The target was the sulfurtransferase TUM1 from Saccharomyces cerevisiae.

Target sequence: MPLFDLISPKAFVKLVASEKVHRIVPVDATWYLPSWKLDNKVDFLTKPRIPNSIFFDIDAISDKKSPYPHMFPTKKVFDDAMSNLGVQKDDILVVYDRVGNFSSPRCAWTLGVMGHPKVYLLNNFNQYREFKYPLDSSKVAAFSPYPKSHYESSESFQDKEIVDYEEMFQLVKSGELAKKFNAFDARSLGRFEGTEPEPRSDIPSGHIPGTQPLPYGSLLDPETKTYPEAGEAIHATLEKALKDFHCTLDPSKPTICSCGTGVSGVIIKTALELAGVPNVRLYDGSWTEWVLKSGPEWIAENRD

Starting nanobody (VHH), numbered sequentially along the chain: QVQLQESGGGLVQPGGSLRLSCAASGFTFSTYWMYWVRQAPEKGLEWVSTISRNGSMTYYKDSVKGRFTVSRDNAKNTLYLQMNSLKPEDAAQYYCAAGHMDWWQFADYRGQGTQVTVSS

Backbone model:
């Protein structure tokens, strides 16, 4: 099960109306691809947001010592960020992003891995807006309406949730990734096969040997970008995607998800966990780290 | 100078067919995701279909699934939409658009559109 719960816009509005004990804090975790030429910070400050939102900056709340983007934050980076945003441990956090279900799963997952007790992923902000639920259209000057708090994460599930480069490399080198794991790549099929370029020109396309393509769009509604919420629809969506991309999923094997930089891989990790797939971890460094550390002899192209 | 030029619109009876084309120039067509979006009078833009860079992934709005087919020819820098079993609710200005991912709202470029009219 994911470390956070899915919540529909309708259920979220009902929660806001009924919750009397705990503060509900919506979390704008918007991240845009660099090529989109959009500014997520400016958008938070100037465009409508769910009332009482804070802004969780995925770029800033990351391991500062790593040369790779979006690496999981250290405890100090995370605790300082949550403190500066004024988050309290008993807050109910409801994570969304302005794209859909693009970057918000990464944020919800990060919060859950760092042990925040109650995290929801809104399914999703596009639908929330479509249904005309309340927005705060004021322009603001700060990324949080709350005074600074003293946030201290007490428990971390990183060991159960993250595969690092060394583990991933040993699994590939030994042949065990292909043999003993379900390994999925959330990038587009063309990037996986090496027939389409990566967004970064200095990163060649291809895939980690032993991974299977499971493009994240295949696990979301193509119009609304929502996860299916009914059990039959969850399983049907997963089964269709596996069939369409010729993937196998052995429920007796552990699962590893990856993508370009560790953001969109959580989209498919979430979908797999909603479908009841156990033991799903993220290779946090993903394709970017793999290519830059491993070199061209460890790049696969086209299907085996 | 980037150009997206739609063509193939027109007047058709319910149940009829049209094939829209979108000729692209001024950018490397094969490196872009392509979309069809439409706009009925006094309505907002409505997503219709998406196709990946090499055509390996296609997506459709539920109301057109099974009736419309998106395709592309990267050698000719052209995007297509085959529209069958047209309904009055399909009448709209149809635009092609280009972007970097399957998120049509963040398209870099959009054409001028071609009008599809469905009259009983």
């Amino acid at each position: 099960m994911p470390l956070f719960d899915l919540i529909s816009p309708k259920a979220f509005v009902k929660l806001v109306a009924s919750e009397k004990v705990h503060r509900i804090v919506p979390v704008d975790a918007t991240w845009y691809l660099p090529s989109w030429k959009l500014d997520n910070k400016v958008d938070f400050l100037t465009k409508p947001r769910i009332p009482n939102s804070i802004f969780f900056d995925i770029d800033a709340i990351s391991d500062k010592k790593s040369p790779y983007p979006h690496m999981f934050p250290t405890k100090k980076v995370f605790d300082d960020a949550m403190s500066n945003l004024g988050v309290q441990k008993d807050d109910i956090l409801v994570v969304y992003d302005r794209v859909g279900n693009f970057s918000s799963p990464r944020c919800a997952w990060t919060l859950g891995v760092m042990g925040h007790p109650k995290v929801y992923l809104l399914n999703n902000f596009n639908q929330y807006r479509e249904f005309k639920y309340p927005l705060d259209s004021s322009k603001v000057a700060a990324f949080s309406p709350y005074p600074k708090s003293h946030y201290e994460s007490s428990e971390s599930f990183q060991d159960k949730e993250i595969v690092d480069y060394e583990e991933m490399f040993q699994l590939v080198k030994s042949g065990e990734l292909a043999k003993k794991f379900n390994a999925f790549d959330a990038r587009s099929l063309g990037r996986f096969e090496g027939t389409e370029p990566e967004p970064r020109s200095d990163i060649p396309s291809g895939h980690i040997p032993g991974t299977q393509p499971l493009p994240y769009g295949s696990l979301l509604d193509p119009e609304t970008k929502t996860y299916p919420e009914a059990g039959e629809a969850i399983h049907a969506t997963l089964e269709k995607a596996l069939k369409d991309f010729h993937c196998t999923l052995d429920p007796s094997k552990p699962t590893i998800c990856s993508c370009g930089t560790g953001v969109s891989g959580v989209i498919i990790k979430t979908a797999l966990e909603l479908a009841g797939v156990p033991n799903v971890r993220l290779y946090d460094g993903s394709w970017t780290e793999w290519v830059l550390k491993s070199g061209p002899e460890w790049i696969a192209e086209n299907r085996d | 100078q980037v150009q997206l030029q739609e063509s193939g619109g027109g007047l058709v009876q319910p149940g009829g067919s049209l094939r829209l084309s979108c000729a692209a120039s001024g950018f490397t067509f094969s490196t872009y995701w392509m979309y069809w979006v439409r706009q009925a009078p006094e309505k907002g833009l409505e997503w219709v279909s998406t196709i990946s860079r090499n055509g390996s992934m296609t997506y459709y709005k539920d109301s057109v699934k099974g009736r419309f087919t998106v395709s592309r020819d990267n050698a000719k820098n052209t995007l297509y939409l085959q529209m069958n079993s047209l309904k009055p609710e399909d009448a709209a200005q149809y635009y092609c658009a280009a972007g970097h991912m399957d998120w049509w709202q963040f398209a870099d470029y959009r054409g001028q559109g071609t009008q599809v009219t469905v009259s009983s």

All structures and effects on binding were computational predictions, not measurements.

The first mutant combined W103->F and F106->E in the binder's CDR3. W103 had packed against target W36, V99, G100, F102, Y216 and K225 and hydrogen-bonded to Y216, while binder F106 had rested on target Y32, W36, L38 and V99. Once both mutations were introduced, the nanobody became a weaker predicted binder, and the start remained the running best. The mutant could not be placed reliably. A charge in the hydrophobic patch around F106 was a plausible cause, although neither mutation was tested alone.

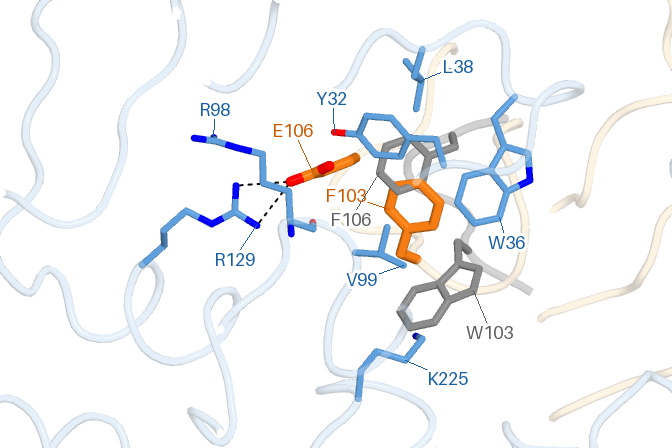
Binder W103->F and F106->E near target Y32, W36, L38 and V99, with old side chains in gray, new ones in orange and target residues in blue. Dashes in these pictures mark polar contacts in a single prediction; some don't hold up in repeat predictions, and the text doesn't count them.

N54->S in CDR2 was next paired with W103->A. N54 had hydrogen-bonded to target T195 and, through backbone, E196; W103 had occupied the site lined by target V99, F102 and Y216. This mutant was predicted to associate less readily than the running best and was dropped. No dependable pose emerged, possibly because alanine left the aromatic site largely empty.

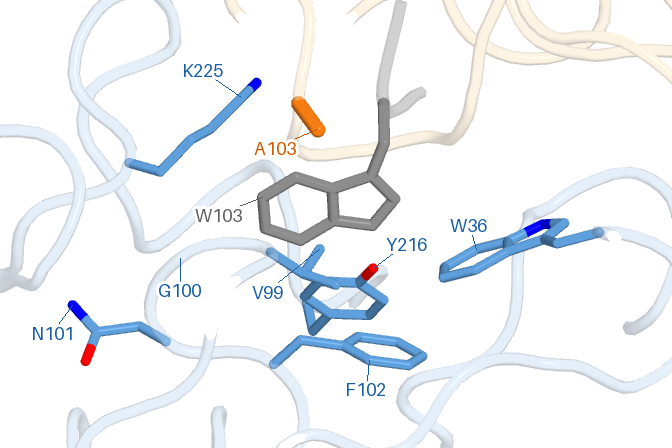
Binder W103->A near target W36, V99, F102 and Y216.

R53->K replaced a CDR2 arginine that had formed a salt bridge with target E196 and a hydrogen bond to the backbone of target P197. The modelled interface was about as stable as before, and the mutation was not kept. Lysine still lay against E196 but made neither bond, suggesting that those bonds contributed little overall.

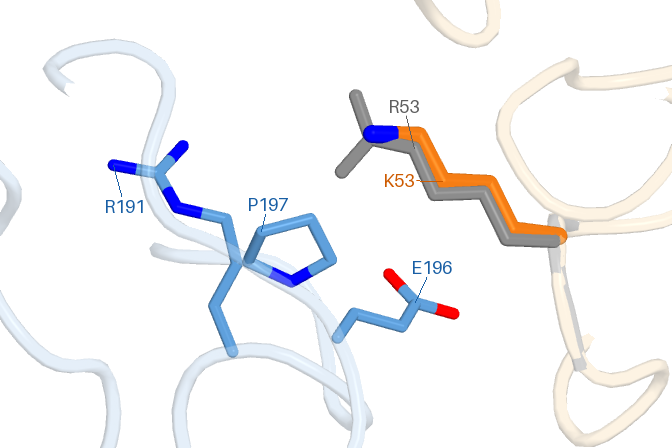
Binder R53->K near target R191, E196 and P197.

R53->S and W103->Y together altered the arginine beside target E196 and the tryptophan bonded to target Y216. They were predicted to leave the nanobody better able to bind, and this mutant became the running best. S53 made no persistent contact. Y103 packed against target V99, G100, F102, Y216 and K225 and hydrogen-bonded to the G100 backbone. Tyrosine may have suited the site by combining an aromatic ring with a polar tip, but its contribution could not be separated from the serine's.

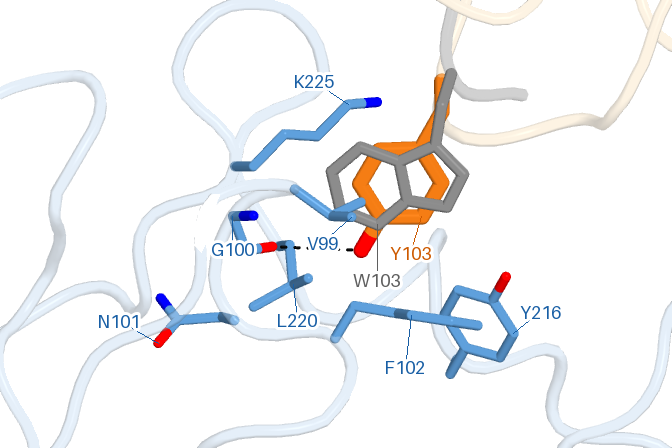
Binder W103->Y near target V99, G100, F102, Y216 and K225.

M57->L changed a CDR2 methionine that now lay against target D244 and F245. The running best was predicted to remain the better binder by a wide margin. The mutant had no reliable pose, so contacts could not explain the loss; branched leucine may have fitted poorly where a flexible chain had lain.

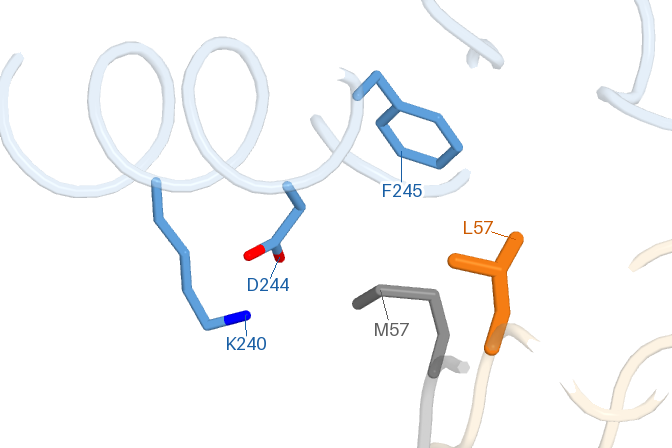
Binder M57->L near target K240, D244 and F245.

T31->N in CDR1 was combined with M101->L in CDR3. T31 had only grazed target T195 and E196, and M101 had no lasting contact in the running best. With these mutations, predicted binding became far weaker, and both were discarded. The complex could not be modelled with confidence, and the sparse original contacts did not account for so large an effect.

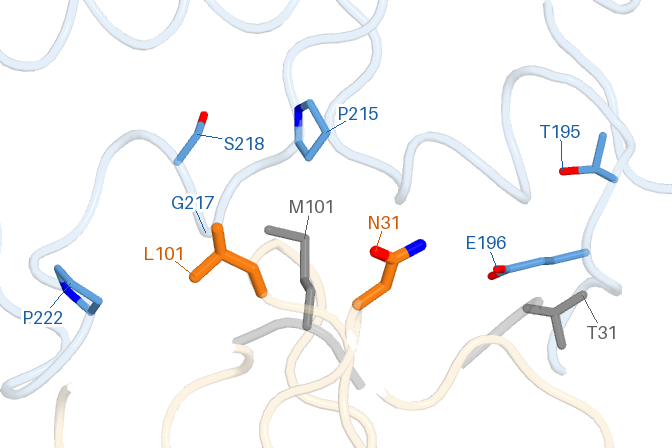
Binder T31->N and M101->L with target T195, E196, P215 and G217.

S53->R and F106->I restored arginine in place of a serine without steady contacts and removed the ring lying on target Y32, W36, L38 and V99. The mutant was expected to associate far less readily than the running best and was set aside. Its placement was uncertain. Because arginine had been accommodated in the starting design, loss of the flat aromatic ring seemed the likelier cause.

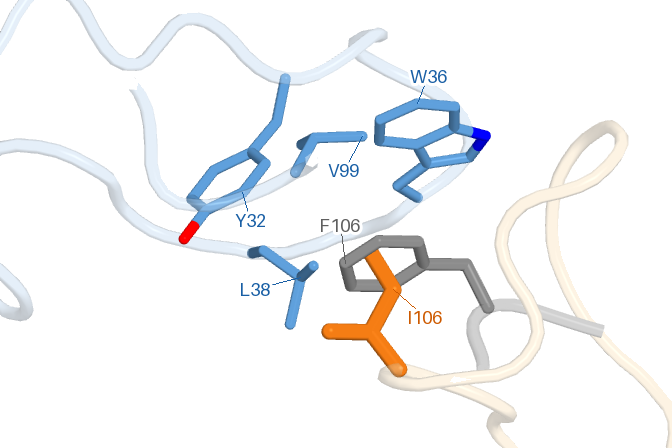
Binder F106->I near target Y32, W36, L38 and V99.

M57->Q put a polar side chain where methionine had touched target D244 and F245. The computed interface was roughly as stable as before, leaving the running best unchanged. Q57 kept the F245 contact, while the hydrogen bond from binder Y103 moved from the backbone of target G100 to that of N101. Position 57 apparently depended more on reach and shape than on hydrophobicity.

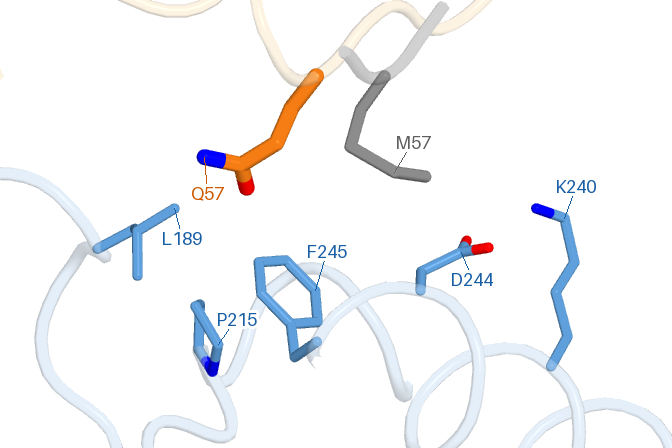
Binder M57->Q near target L189, P215, D244 and F245.

M57->E and M101->E replaced both the methionine beside target D244 and F245 and the one lacking a steady partner. The pair was predicted to leave the nanobody far better able to bind and was carried forward. E57 hydrogen-bonded to the backbone of target L189 and packed against P215 and F245. E101 formed a salt bridge with target R191 and a hydrogen bond with Y216, despite the nearby like charge of target E196. Binder W33, S53 and S56 also gained contacts with target S188, E196 and L189, respectively. The glutamates plausibly kept methionine's reach while adding polar partners, though their separate shares were unknown.

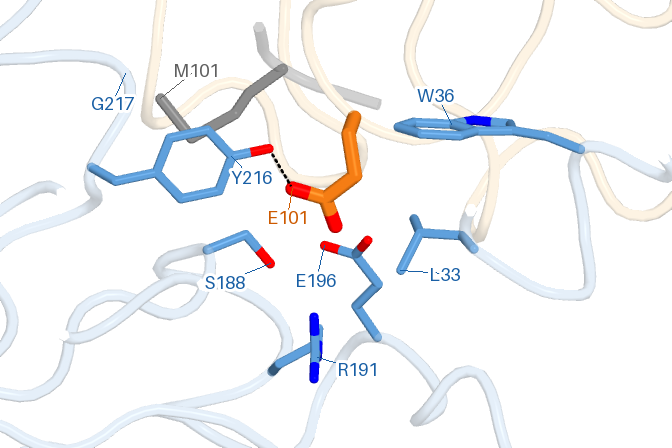
Binder M101->E near target L33, R191, E196 and Y216.

The next mutant carried N54->S with H100->F and D108->E in CDR3. N54 had by then hydrogen-bonded to target E193, H100 had touched target S35 and made a backbone hydrogen bond with W36, and D108 had only brushed S35. The mutant was predicted to outperform the running best and replaced it. S54 hydrogen-bonded to target E196, F100 preserved the histidine's contacts, and E108 formed a salt bridge with target K37. The longer acid's reach and the rearranged CDR2 bonds may both have helped, but no mutation was isolated.

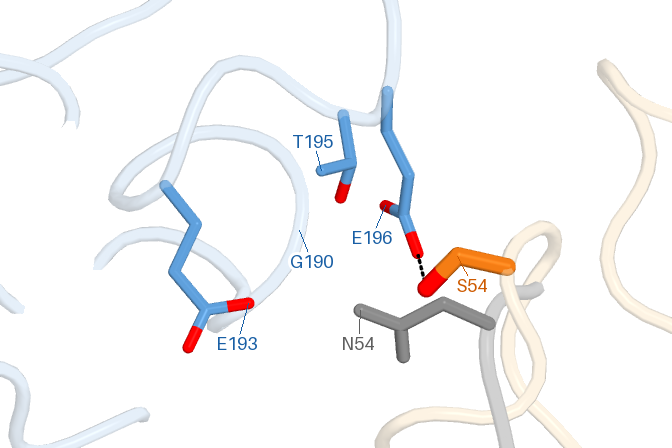
Binder N54->S near target G190, E193, T195 and E196.

S54->Y and E101->I replaced the serine bonded to target E196 and the glutamate engaging target L33, R191 and Y216. Once they were introduced, the nanobody became a far weaker binder in the prediction, and neither was retained. Y54 lay against target E196 and P197, and I101 against target W36, while binder S53 lost its hydrogen bond to E196. The new packing probably could not compensate for the missing salt bridge and hydrogen bonds.

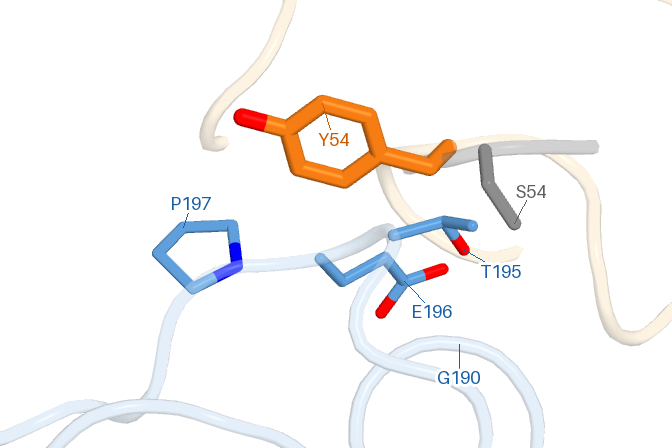
Binder S54->Y near target G190, T195, E196 and P197.

F100->H and E108->S altered the ring beside target S35 and W36 and the acid paired with target K37. This mutant was predicted to associate much less readily, so the running best stood. No trustworthy pose was obtained. Since histidine had been accommodated earlier alongside binder D108, removing the negative charge near K37 was a plausible cause.

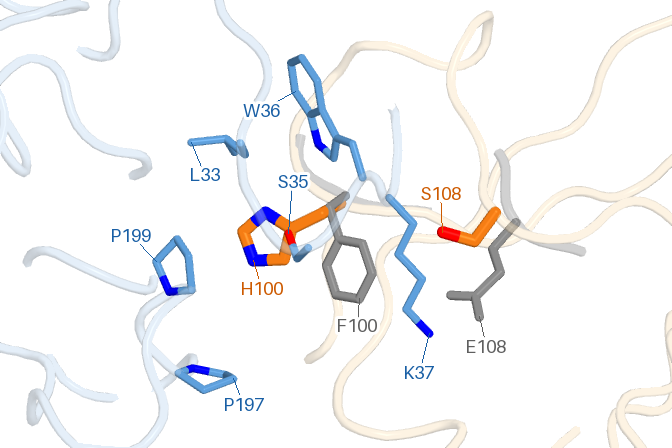
Binder F100->H and E108->S near target S35, W36 and K37.

F100->H was also combined with S56->D in CDR2. F100 had contacted target S35 and W36, and S56 had rested on target L189. The modelled interface was far less stable, and the pair was rejected. The binding geometry was unresolved. Aspartate may have been unfavorable beside hydrophobic L189 and the target's acidic E193 and E196, although the histidine, shared with the preceding mutant, could have contributed to both losses.

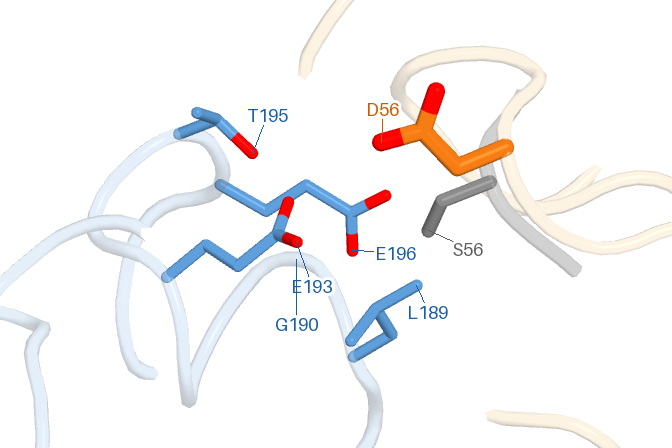
Binder S56->D near target L189, E193 and E196.

W33->Y in CDR1 and F100->Y changed the rings that had packed against target S188 and S35, respectively. They were predicted to leave the nanobody far less able to bind and were not kept. The pose shifted: Y33 scarcely reached S188, while Y100 hydrogen-bonded to the backbone of target P197 and lay against P199. Binder S53 and S54 lost hydrogen bonds to target E196. The smaller ring at 33 or the added hydroxyl at 100 may have drawn the loops out of register.

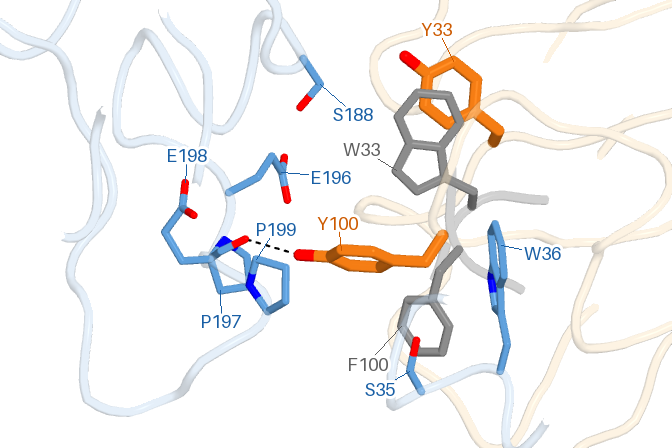
Binder W33->Y and F100->Y with target S35, W36, S188, P197 and P199.

The best design overall carried R53->S, N54->S, M57->E, H100->F, M101->E, W103->Y and D108->E. It had a confidently modelled interface and was predicted to bind far better than the start.

Final sequence: QVQLQESGGGLVQPGGSLRLSCAASGFTFSTYWMYWVRQAPEKGLEWVSTISSSGSETYYKDSVKGRFTVSRDNAKNTLYLQMNSLKPEDAAQYYCAAGFEDYWQFAEYRGQGTQVTVSS

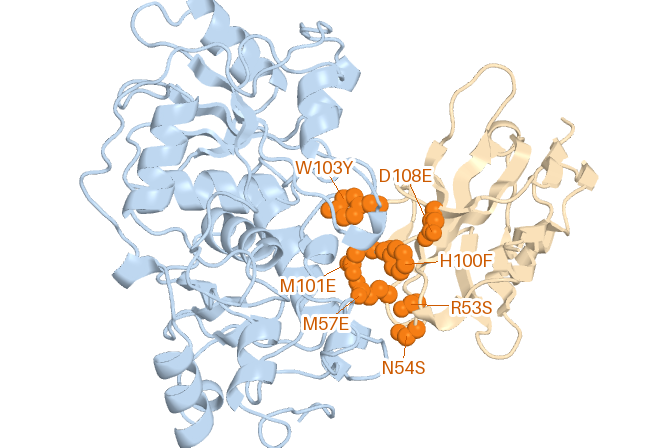
The final complex, with TUM1 in pale blue, the binder in pale orange and side chains differing from the start as orange spheres.

The predictions favored aromatic CDR3 residues against the target's hydrophobic surface: binder Y103 among target W36, V99, F102 and Y216, and binder F106 on target Y32, W36, L38 and V99. Around these, they favored acids facing basic partners, with binder E101, D102 and E108 paired with target R191, K225 and K37, respectively. In CDR2, the preferred combination placed small hydrogen-bonding residues at 53 and 54 beside target E196, a small neutral residue at 56, and a long, flexible glutamate at 57 reaching the target L189 backbone. Binder W33 and F100 added packing against target S188 and S35. Binder W47, Y59 and K61 contacted the target's P222 and E223 loop but were never varied.

The predictions disfavored leucine at 57 and mutants that removed the rings at 103 or 106, put branched hydrophobic residues at 101, added an acid at 56, removed the acid at 108, or placed tyrosine at 33, 54 or 100. Except for leucine at 57, these cautions came from combined mutations and were less certain for any single position.